The target is a PKD domain-containing protein from Microbacterium.

Target sequence: MGSPATEGASPALEPAKPLSIYETCRDDVHEDQSCLGGIRVDAPTTETPAPTTPGTPAWSVTITDLARFVPSTATVGGEPGNVAVVGLPANFLSSAKTETIPGTVLGRALSIRFTPVNYAFDYGDGERRDSAGPGTAWDANRQAQFTPTTTSHVYKEPGRYTATVTVTYTADVDLGSGWIPIRGTLSGPPAGQEIRVVKAHTALVLGTCHERPSAPGC

Starting minibinder sequence: MKLTLEVIIKDEKGKIQKYEATLKLKNPSSPKSRAAVEAARRSFLAAVLKHGPKDGDEFTIRFLSDD

Computed backbone of the complex, before any changes:
């Protein structure tokens, strides 16, 4: 979330002289877009506990036992700055990554490792996309702004839309002796972000009319 | 040669904002210069969208090339 108050630096892109064309500042991208995680696919649960003696309960963990621990901290955002231009790709990214969470399940302490395996993007205009990955910033991909990515979207009308991501995770548990995969998956709650969609036009002219009265557009 | 990049944004309520940046180019017709102008245009638009409408603050972005 950006603060409307004070930024400690110039609004960005203050070039040193001489100016060659400079790319969208890595500083802007890195400040907004650090460290997105990886993706895995679902696996069904097959394990059945075996009781050993009467009165000694078999202990096992199912994916349902882990449901209340599923991460709710994922975010979604769109480059640039949660604003899109009608007709141009906006690049959607999620912050969801592998997380390890302590818990108590059926009376026993354990560690739970949730790993994202699907990112379901809903762009708020009726369009949706599933992705195996969280998306990658244009700059991190060495890719031009406003070009398509695996998680990008093009809005057709100006407006305000709520984009969401729902992340599906696999889980492993550790009771002290190493990670044991748990069959099945869990989905976290949808994470939302308002996207403002505007119309924009860019133009390139020779100098200003003050400097060049005969320039095109004067 | 000086070039002015202009961005005009019309938001969902019809409000119009205009932003400008200046580029100086030594050889504007070269393929390298054309690619650089396109990159600057994209970067300027992205910067305007990221910092201008969201925060409500005005800002000016300048691109200067060497002559």
């Amino acid at each position: 979330m950006g603060s409307p108050a004070t930024e400690g630096a110039s609004p960005a892109l203050e070039p040193a002289k001489p100016l060659s064309i400079y790319e969208t500042c890595r500083d802007d991208v890195h400040e907004d877009q650090s460290c997105l995680g990886g993706i895995r696919v679902d696996a069904p649960t097959t394990e059945t506990p075996a009781p050993t003696t009467p009165g000694t309960p078999a202990w096992s963990v199912t994916i349902t036992d882990l449901a209340r621990f599923v991460p709710s901290t994922a975010t979604v955002g769109g480059e640039p700055g949660n604003v899109a231009v009608v007709g141009l790709p906006a690049n959607f990214l999620s912050s969801a990554k592998t997380e390890t969470i302590p818990g108590t399940v059926l009376g026993r302490a354990l560690s739970i490792r949730f790993t994202p395996v699907n990112y379901a993007f809903d762009y708020g205009d009726g369009e949706r996309r599933d992705s195996a990955g969280p998306g990658t910033a244009w700059d991190a991909n060495r890719q031009a702004q406003f070009t398509p990515t695996t998680t990008s979207h093009v809005y057709k009308e100006p407006g305000r839309y709520t984009a969401t991501v729902t992340v599906t995770y696999t889980a492993d548990v550790d009771l002290g002796s190493g990670w044991i995969p748990i069959r099945g998956t869990l989905s976290g709650p949808p994470a939302g972000q308002e996207i403002r969609v505007v119309k924009a036009h860019t133009a390139l002219v020779l100098g200003t009319c003050h400097e060049r009265p005969s320039a095109p557009g004067c | 040669m000086k070039l002015t990049l202009e961005v005009i944004i019309k938001d969902e309520k019809g409000k119009i904002q205009k932003y400008e940046a200046t580029l100086k180019l030594k050889n504007p017709s070269s393929p390298k210069s054309r690619a650089a102008v396109e990159a600057a245009r994209r970067s300027f638009l992205a910067a305007v969208l990221k910092h201008g409408p969201k925060d409500g603050d005005e800002f000016t972005i300048r691109f200067l090339s060497d002559d």

All structures and binding outcomes described here are computed predictions rather than measurements.

## Design 1

The binder receives p.Thr4Glu, p.Glu12Tyr and p.Ala36Phe. Thr4, in its first strand, packs against target Val205 and shares a backbone hydrogen bond with it. Loop residue Glu12 lies against target Pro158, Gly159 and Arg160 and forms salt bridges with Arg160 and Arg196, while Ala36, in the binder's helix, makes no lasting contact.

Predicted affinity falls sharply relative to the starting design. No reliable binding arrangement emerges. Losing a negative charge beside two arginines is a plausible cause, although the three mutations cannot be separated.

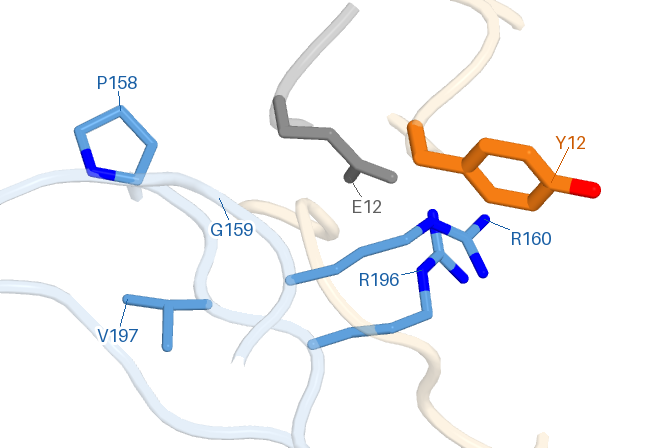
Close-up of p.Glu12Tyr overlaid on the earlier pose, with the old side chain gray, the new one orange and target residues, including Arg160 and Arg196, blue. In every panel, a dashed line is a polar contact in that particular model; the text follows the consensus of the predictions, so the two can differ.

## Design 2

This design combines p.Leu3Glu, p.Glu12Gln and p.Val37Ala. Binder strand residue Leu3 rests on target Leu204 and Leu206, binder helix residue Val37 also meets Leu204, and Glu12 pairs with the two target arginines.

The design is predicted to bind more weakly than the start, and its placement is uncertain. Glutamate probably suits the leucine surface poorly, alanine covers less of it, and neutral glutamine cannot form salt bridges.

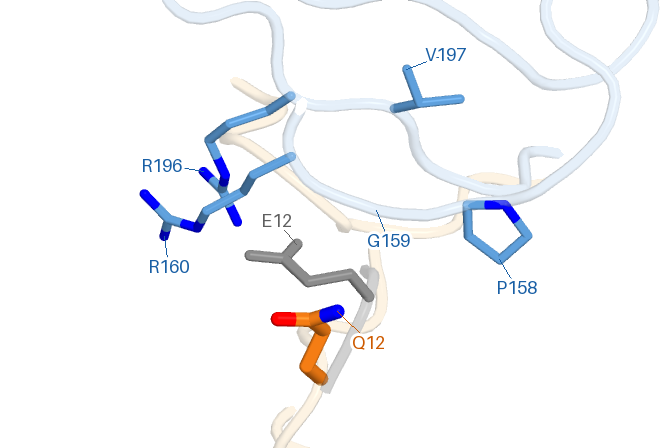
The p.Glu12Gln mutation, superimposed on the earlier pose near target Pro158, Arg160 and Arg196.

## Design 3

The mutations are p.Leu5Asn, p.Ser43Gly and p.Ser65Ile. In the binder, strand residue Leu5 contacts target Leu204, helix residue Ser43 hydrogen-bonds to target Gln145, and loop residue Ser65 has no consistent partner.

It comes out behind the start in the prediction, with no well-defined complex. A polar asparagine may weaken the nonpolar packing, and glycine both removes a hydroxyl group and tends to destabilize helices.

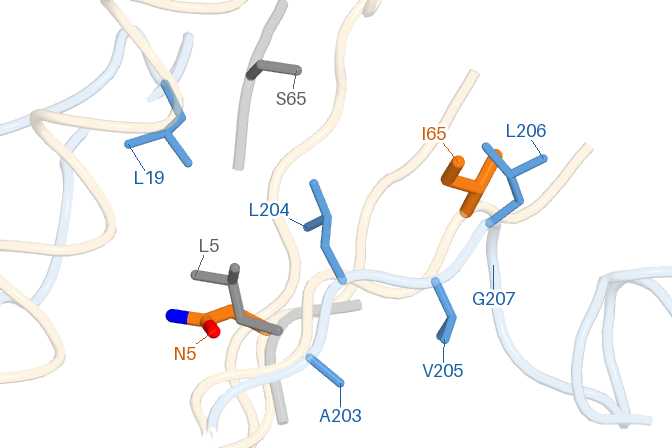
Overlay of p.Ser65Ile and p.Leu5Asn on the earlier pose, with target Leu19 and Ala203 through Gly207.

## Design 4

The sole mutation, p.Val7Ala, shortens a binder strand residue that only grazes target His201 and Thr202.

Predicted binding is essentially unchanged, and the starting design remains the current lead. Ala7 makes no persistent contact, and the binder sits differently on the target. The valine seems to contribute little, though the altered pose complicates that reading.

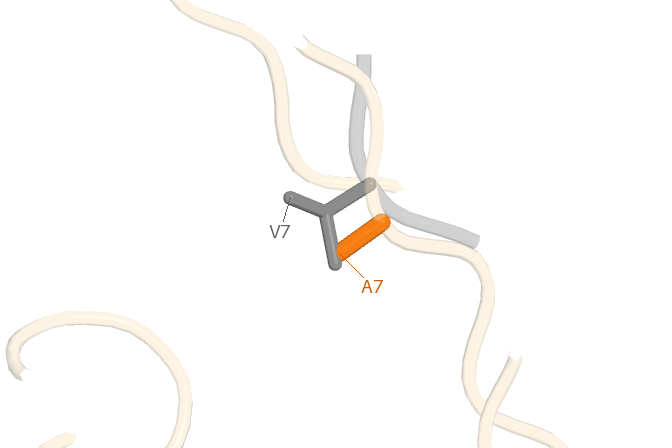
The p.Val7Ala site with the old binder laid onto the new pose and no target residue near enough to draw.

## Design 5

Here p.Leu3Glu accompanies p.Thr4Trp and p.Ala40Leu. Binder Leu3 and Thr4 together cover target Leu204, Val205 and Leu206, whereas Ala40 in the helix has no stable target contact.

The design scores below the current lead, and the prediction cannot place it with confidence. This second setback involving Glu3 suggests that charge is unwelcome beside the target leucines, but either bulky replacement could also contribute.

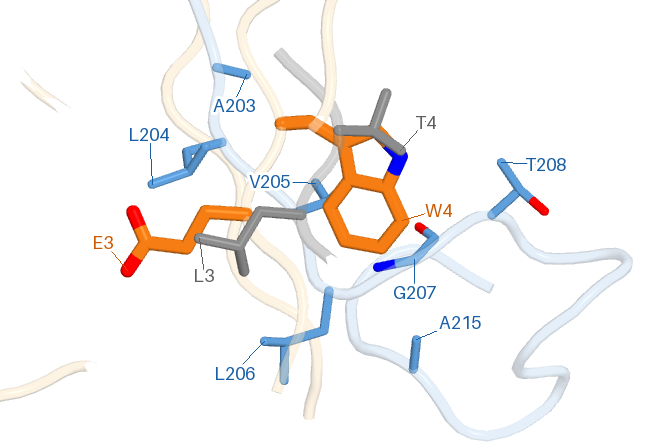
The p.Thr4Trp and p.Leu3Glu mutations on the earlier pose, near target Leu204, Val205 and Leu206.

## Design 6

The binder takes p.Lys2Asp, p.Lys50Arg and p.Asp66Tyr. Its strand residue Lys2 makes a backbone hydrogen bond with target Gly207 and a salt bridge with target Glu211. Its helix residue Lys50 leans on target Gly81, and its loop residue Asp66 has no regular partner.

Predicted binding is greatly reduced. No dependable pose is available to show why, but aspartate at position 2 could turn attraction to Glu211 into repulsion.

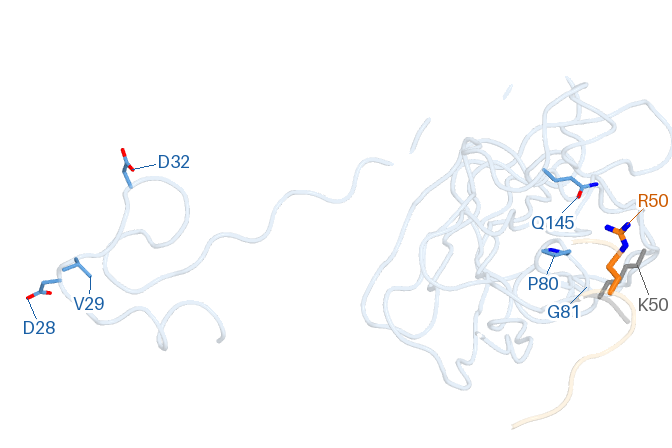
The p.Lys50Arg site, with target residues including Pro80, Gly81 and Gln145.

## Design 7

This design carries p.Lys10Glu, p.Val37Ala and p.Arg41Met. Binder strand residue Lys10 pairs through its backbone with target Lys199. On the binder helix, Val37 contacts target Leu204 and Arg41 hydrogen-bonds to target Thr202.

Predicted affinity rises, and all three mutations pass into the current lead. Glu10 keeps the backbone bond and now packs against Lys199, Met41 lies on Thr202 and Leu204, and Ala37 only brushes Leu204. The pose shifts, bringing binder Ile9 onto target Ala200 while binder Ser43 loses its hydrogen bond to target Gln145. Relieving like-charge repulsion at Lys199 and covering Leu204 with a flexible nonpolar side chain may both help.

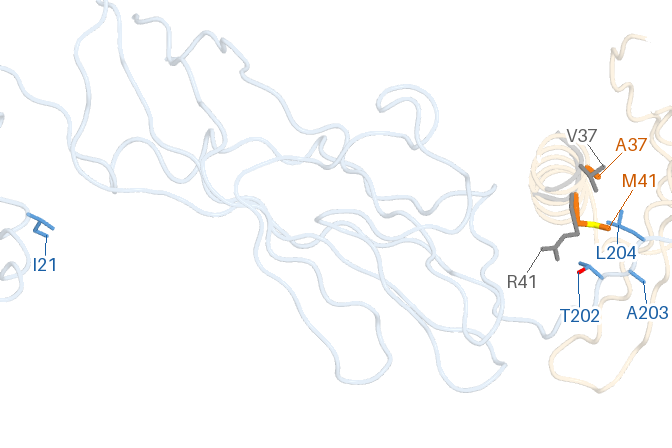
The p.Arg41Met and p.Val37Ala mutations beside target Ile21, Thr202, Ala203 and Leu204.

## Design 8

The binder's first strand receives p.Lys2Val, p.Thr4Ile and p.Glu10Trp. The old residues form backbone hydrogen bonds with target Gly207, Val205 and Lys199, respectively. Thr4 also hydrogen-bonds to the Gly207 backbone, and Glu10 rests against Lys199.

The result is predicted to bind more weakly than the current lead. In a different pose, Val2 and Ile4 merely skim target Thr208 and Cys209, and Trp10 finds no steady partner. All three positions lose their backbone bonds, suggesting that side chains help determine whether the strands align.

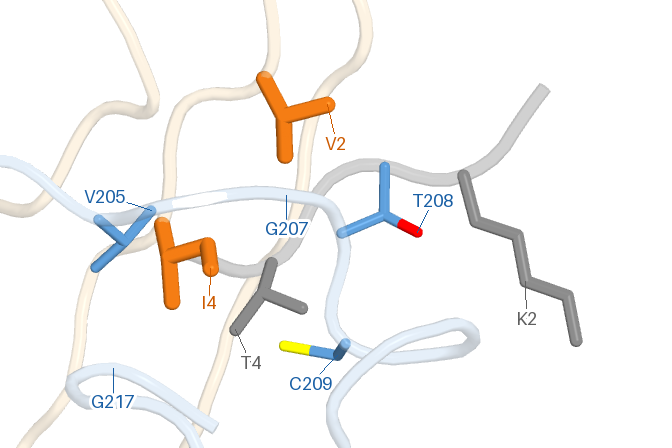
The p.Thr4Ile and p.Lys2Val mutations near target Val205, Gly207, Thr208 and Cys209.

## Design 9

The mutations are p.Leu5Ile, p.Leu49Lys and p.Lys50Ala. Binder Leu5 touches target Leu204 and binder Lys50 touches target Gly81. Leu49, on the binder helix, nestles among target Pro80, Val83, Val85 and Phe146.

This design comes out far behind in the prediction and has no settled position on the target. The likeliest difficulty is lysine in that hydrophobic cluster, where its charge would lose contact with water, although the other mutations may matter too.

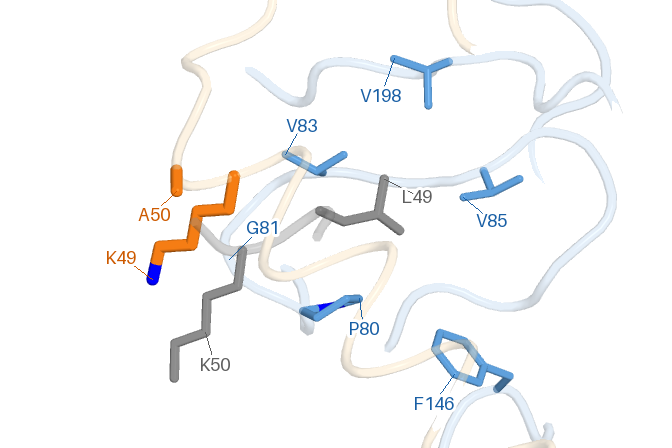
The p.Leu49Lys and p.Lys50Ala sites with target Pro80, Gly81, Val83, Val85 and Phe146.

## Design 10

This design introduces p.Leu3Phe, p.Glu6Tyr and p.Gly52Gln. In the current lead's strand, Leu3 contacts target Leu206 and Glu6 shares a backbone hydrogen bond with target Ala203. Binder loop residue Gly52 makes no sustained contact.

The design is predicted to bind more tightly and becomes the current lead. Phe3 spans target Leu204, Val205 and Leu206. Tyr6 retains the backbone bond and adds packing against target Val205, Cys209 and Gly217, while Gln52 scarcely reaches target Val83 and Arg196. Binder Thr4 and Ser43 gain backbone hydrogen bonds to target Gly207 and Gln145, respectively, and binder Lys50 meets target Pro80. The aromatic rings plausibly bury more of the nonpolar target strand, but neither is tested alone.

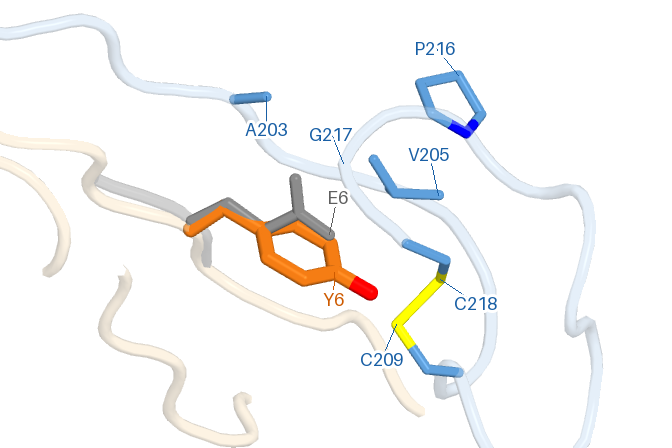
The p.Glu6Tyr mutation among target residues including Ala203, Val205, Cys209 and Gly217.

## Design 11

The binder receives p.Lys2Leu, p.Glu12Lys and p.Leu45Lys. Its Lys2 pairs with the backbone of target Gly207, its Glu12 bridges to target Arg160 and Arg196, and its helix residue Leu45 sits on target Phe146.

Predicted affinity falls steeply, and no convincing complex forms. Lys12 would be expected to repel the arginines, while Lys45 would put a charge into a hydrophobic contact. Either could account for the loss.

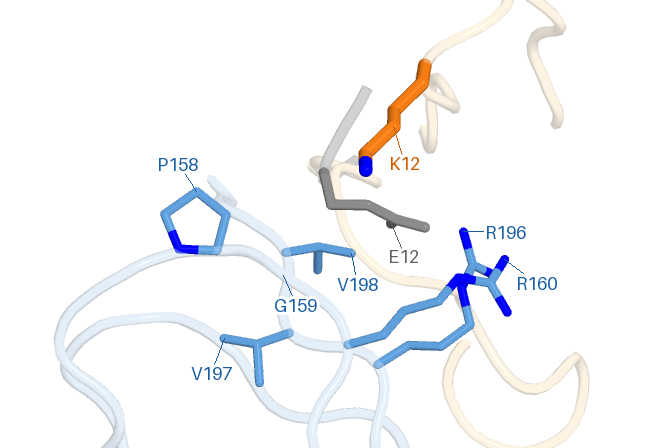
Overlay of p.Glu12Lys on the earlier pose, near target Pro158, Arg160 and Arg196.

## Design 12

A single mutation, p.Glu20Lys, reverses a charge in the binder's second strand, where Glu20 makes only marginal contact with target Cys209.

Predicted binding is improved, so Lys20 joins the current lead. The lysine itself has no stable target contact. Elsewhere, binder Ala37 settles onto target Leu204 and binder Ser43 regains its hydrogen bond to target Gln145. Binder Phe3 and Tyr6 lose packing against target Val205 and Cys209, respectively, and binder Arg42 loses a hydrogen bond to the Gln145 backbone. The gain belongs to this mutation, but the contacts do not explain it.

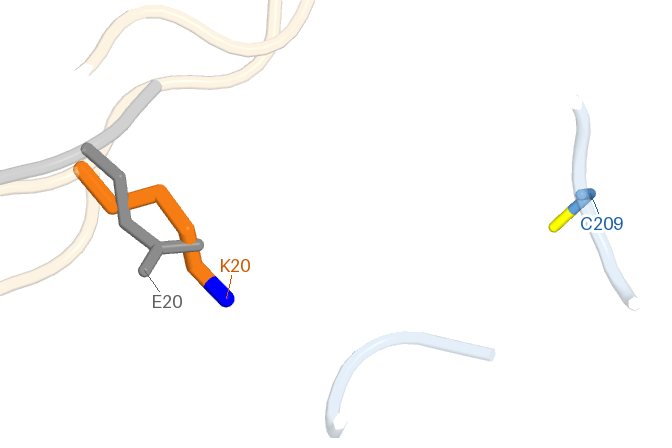
The p.Glu20Lys site and target Cys209.

## Design 13

This design combines p.Glu10Asp, p.Glu38Met and p.Leu49Ser. Binder Glu10 pairs with the backbone of target Lys199. On the binder helix, Glu38 lightly touches target Leu204, and Leu49 occupies the cluster of target Pro80, Val83, Val85 and Phe146.

It scores far below the current lead, with no trustworthy pose. Serine is probably too small and polar for the cluster. Together with design 9, this points to a need for hydrophobic bulk at position 49, though neither design isolates it.

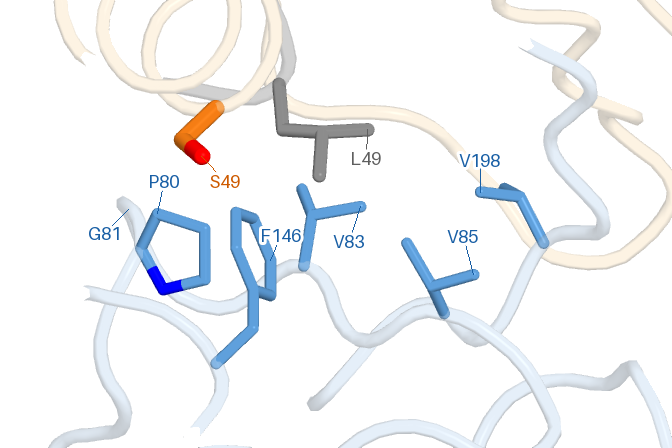
The p.Leu49Ser mutation placed on the earlier pose, with target Pro80, Val83, Val85 and Phe146.

## Design 14

The binder's first strand takes p.Ile8Phe, p.Glu10Asp and p.Asp11Ser. Ile8 and Glu10 form backbone hydrogen bonds with target His201 and Lys199, while Asp11 just reaches target Arg196 and Val198.

Predicted binding is reduced. Phe8 and Asp10 keep the backbone bonds and add packing against the same partners, Ser11 grazes Arg196, and binder Lys18 gains a hydrogen bond to the backbone of target Gly217. However, binder Ile9 and Glu12 lose their packing against target Ala200 and Gly159, respectively. Those losses may outweigh the additions, but the contacts give no clear answer.

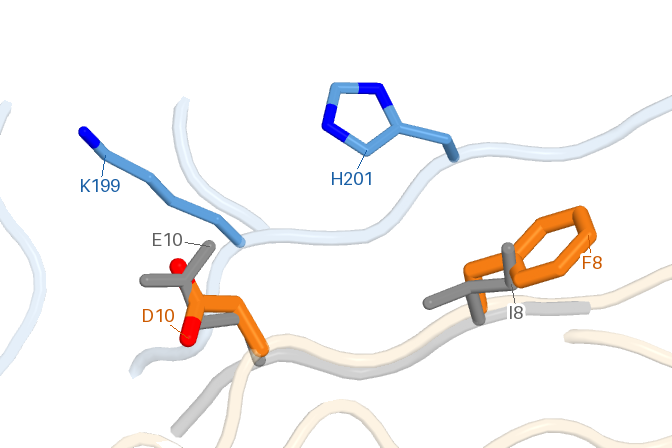
The p.Ile8Phe and p.Glu10Asp mutations beside target His201 and Lys199.

## Design 15

The mutations are p.Thr4Gly, p.Val7Phe and p.Met41Leu. Binder Thr4 pairs with the backbone of target Val205, binder Val7 skims target His201 and Thr202, and binder Met41 extends from the helix across target Thr202, Ala203 and Leu204.

The design is predicted to bind much more weakly. Gly4 loses the backbone bond and makes only glancing contacts, and neither Phe7 nor Leu41 holds a target partner. Binder Lys2 switches its backbone bond from target Gly207 to Cys209, while binder Phe3 leaves target Leu204 and Leu206 for Thr208. The strand appears to slip out of register, perhaps because glycine favors strands poorly or branched leucine cannot match methionine's reach.

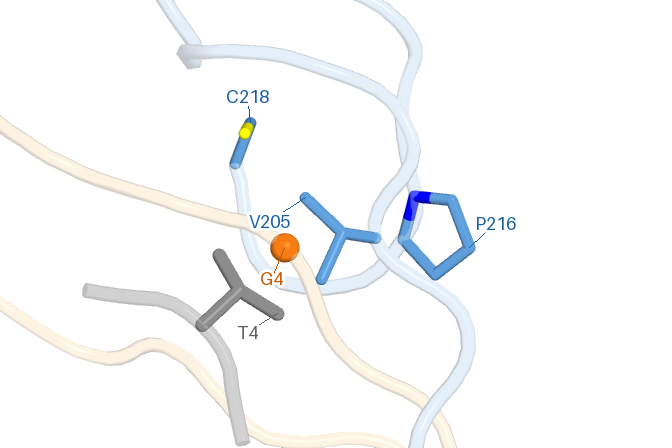
The p.Thr4Gly site with target Val205, Pro216 and Cys218.

## What the predictions favor

Design 12 is the best overall and comes out far ahead of the start in the prediction, with a confidently modelled interface. It carries p.Leu3Phe, p.Glu6Tyr, p.Lys10Glu, p.Glu20Lys, p.Val37Ala, p.Arg41Met and p.Gly52Gln.

Final binder sequence: MKFTLYVIIEDEKGKIQKYKATLKLKNPSSPKSRAAAEAAMRSFLAAVLKHQPKDGDEFTIRFLSDD

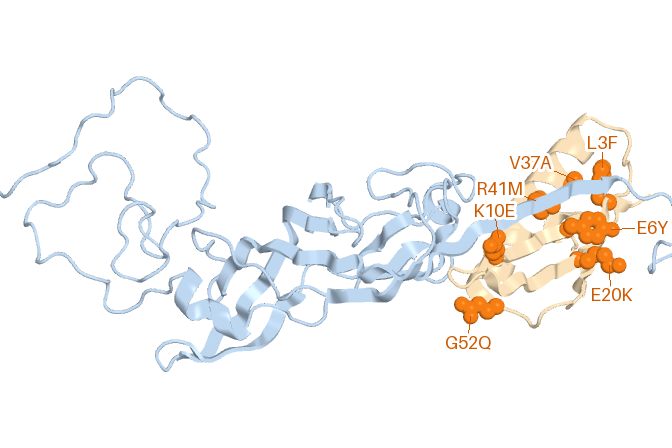
The whole final complex, with the target pale blue, the binder pale orange and side chains that differ from the start as orange spheres.

The predictions favor a binder strand whose positions 2, 4, 6, 8 and 10 pair with the backbone of target Gly207, Val205, Ala203, His201 and Lys199. Side-chain preferences are less certain because most mutations come in groups. The preferred strand has aromatic residues at 3 and 6, threonine at 4 and nonpolar residues at 5 and 9. Glutamate appears to suit both position 10, beside target Lys199, and position 12, beside target Arg160. Lysine is favored over glutamate at 20 for reasons that remain unclear.

On the binder helix, the predictions favor methionine at 41 over target Thr202 to Leu204, with alanine tolerated at 37 and serine at 43 bonding to target Gln145. Nonpolar residues at 45, 46 and 49 cover the patch around target Phe146. The changes to avoid are those that accompany predicted losses: charge at 3 or 45, a charged or small polar residue at 49, removal of the negative charge at 12, and replacement of binder Lys2 or Thr4, which risks disturbing the strand pairing.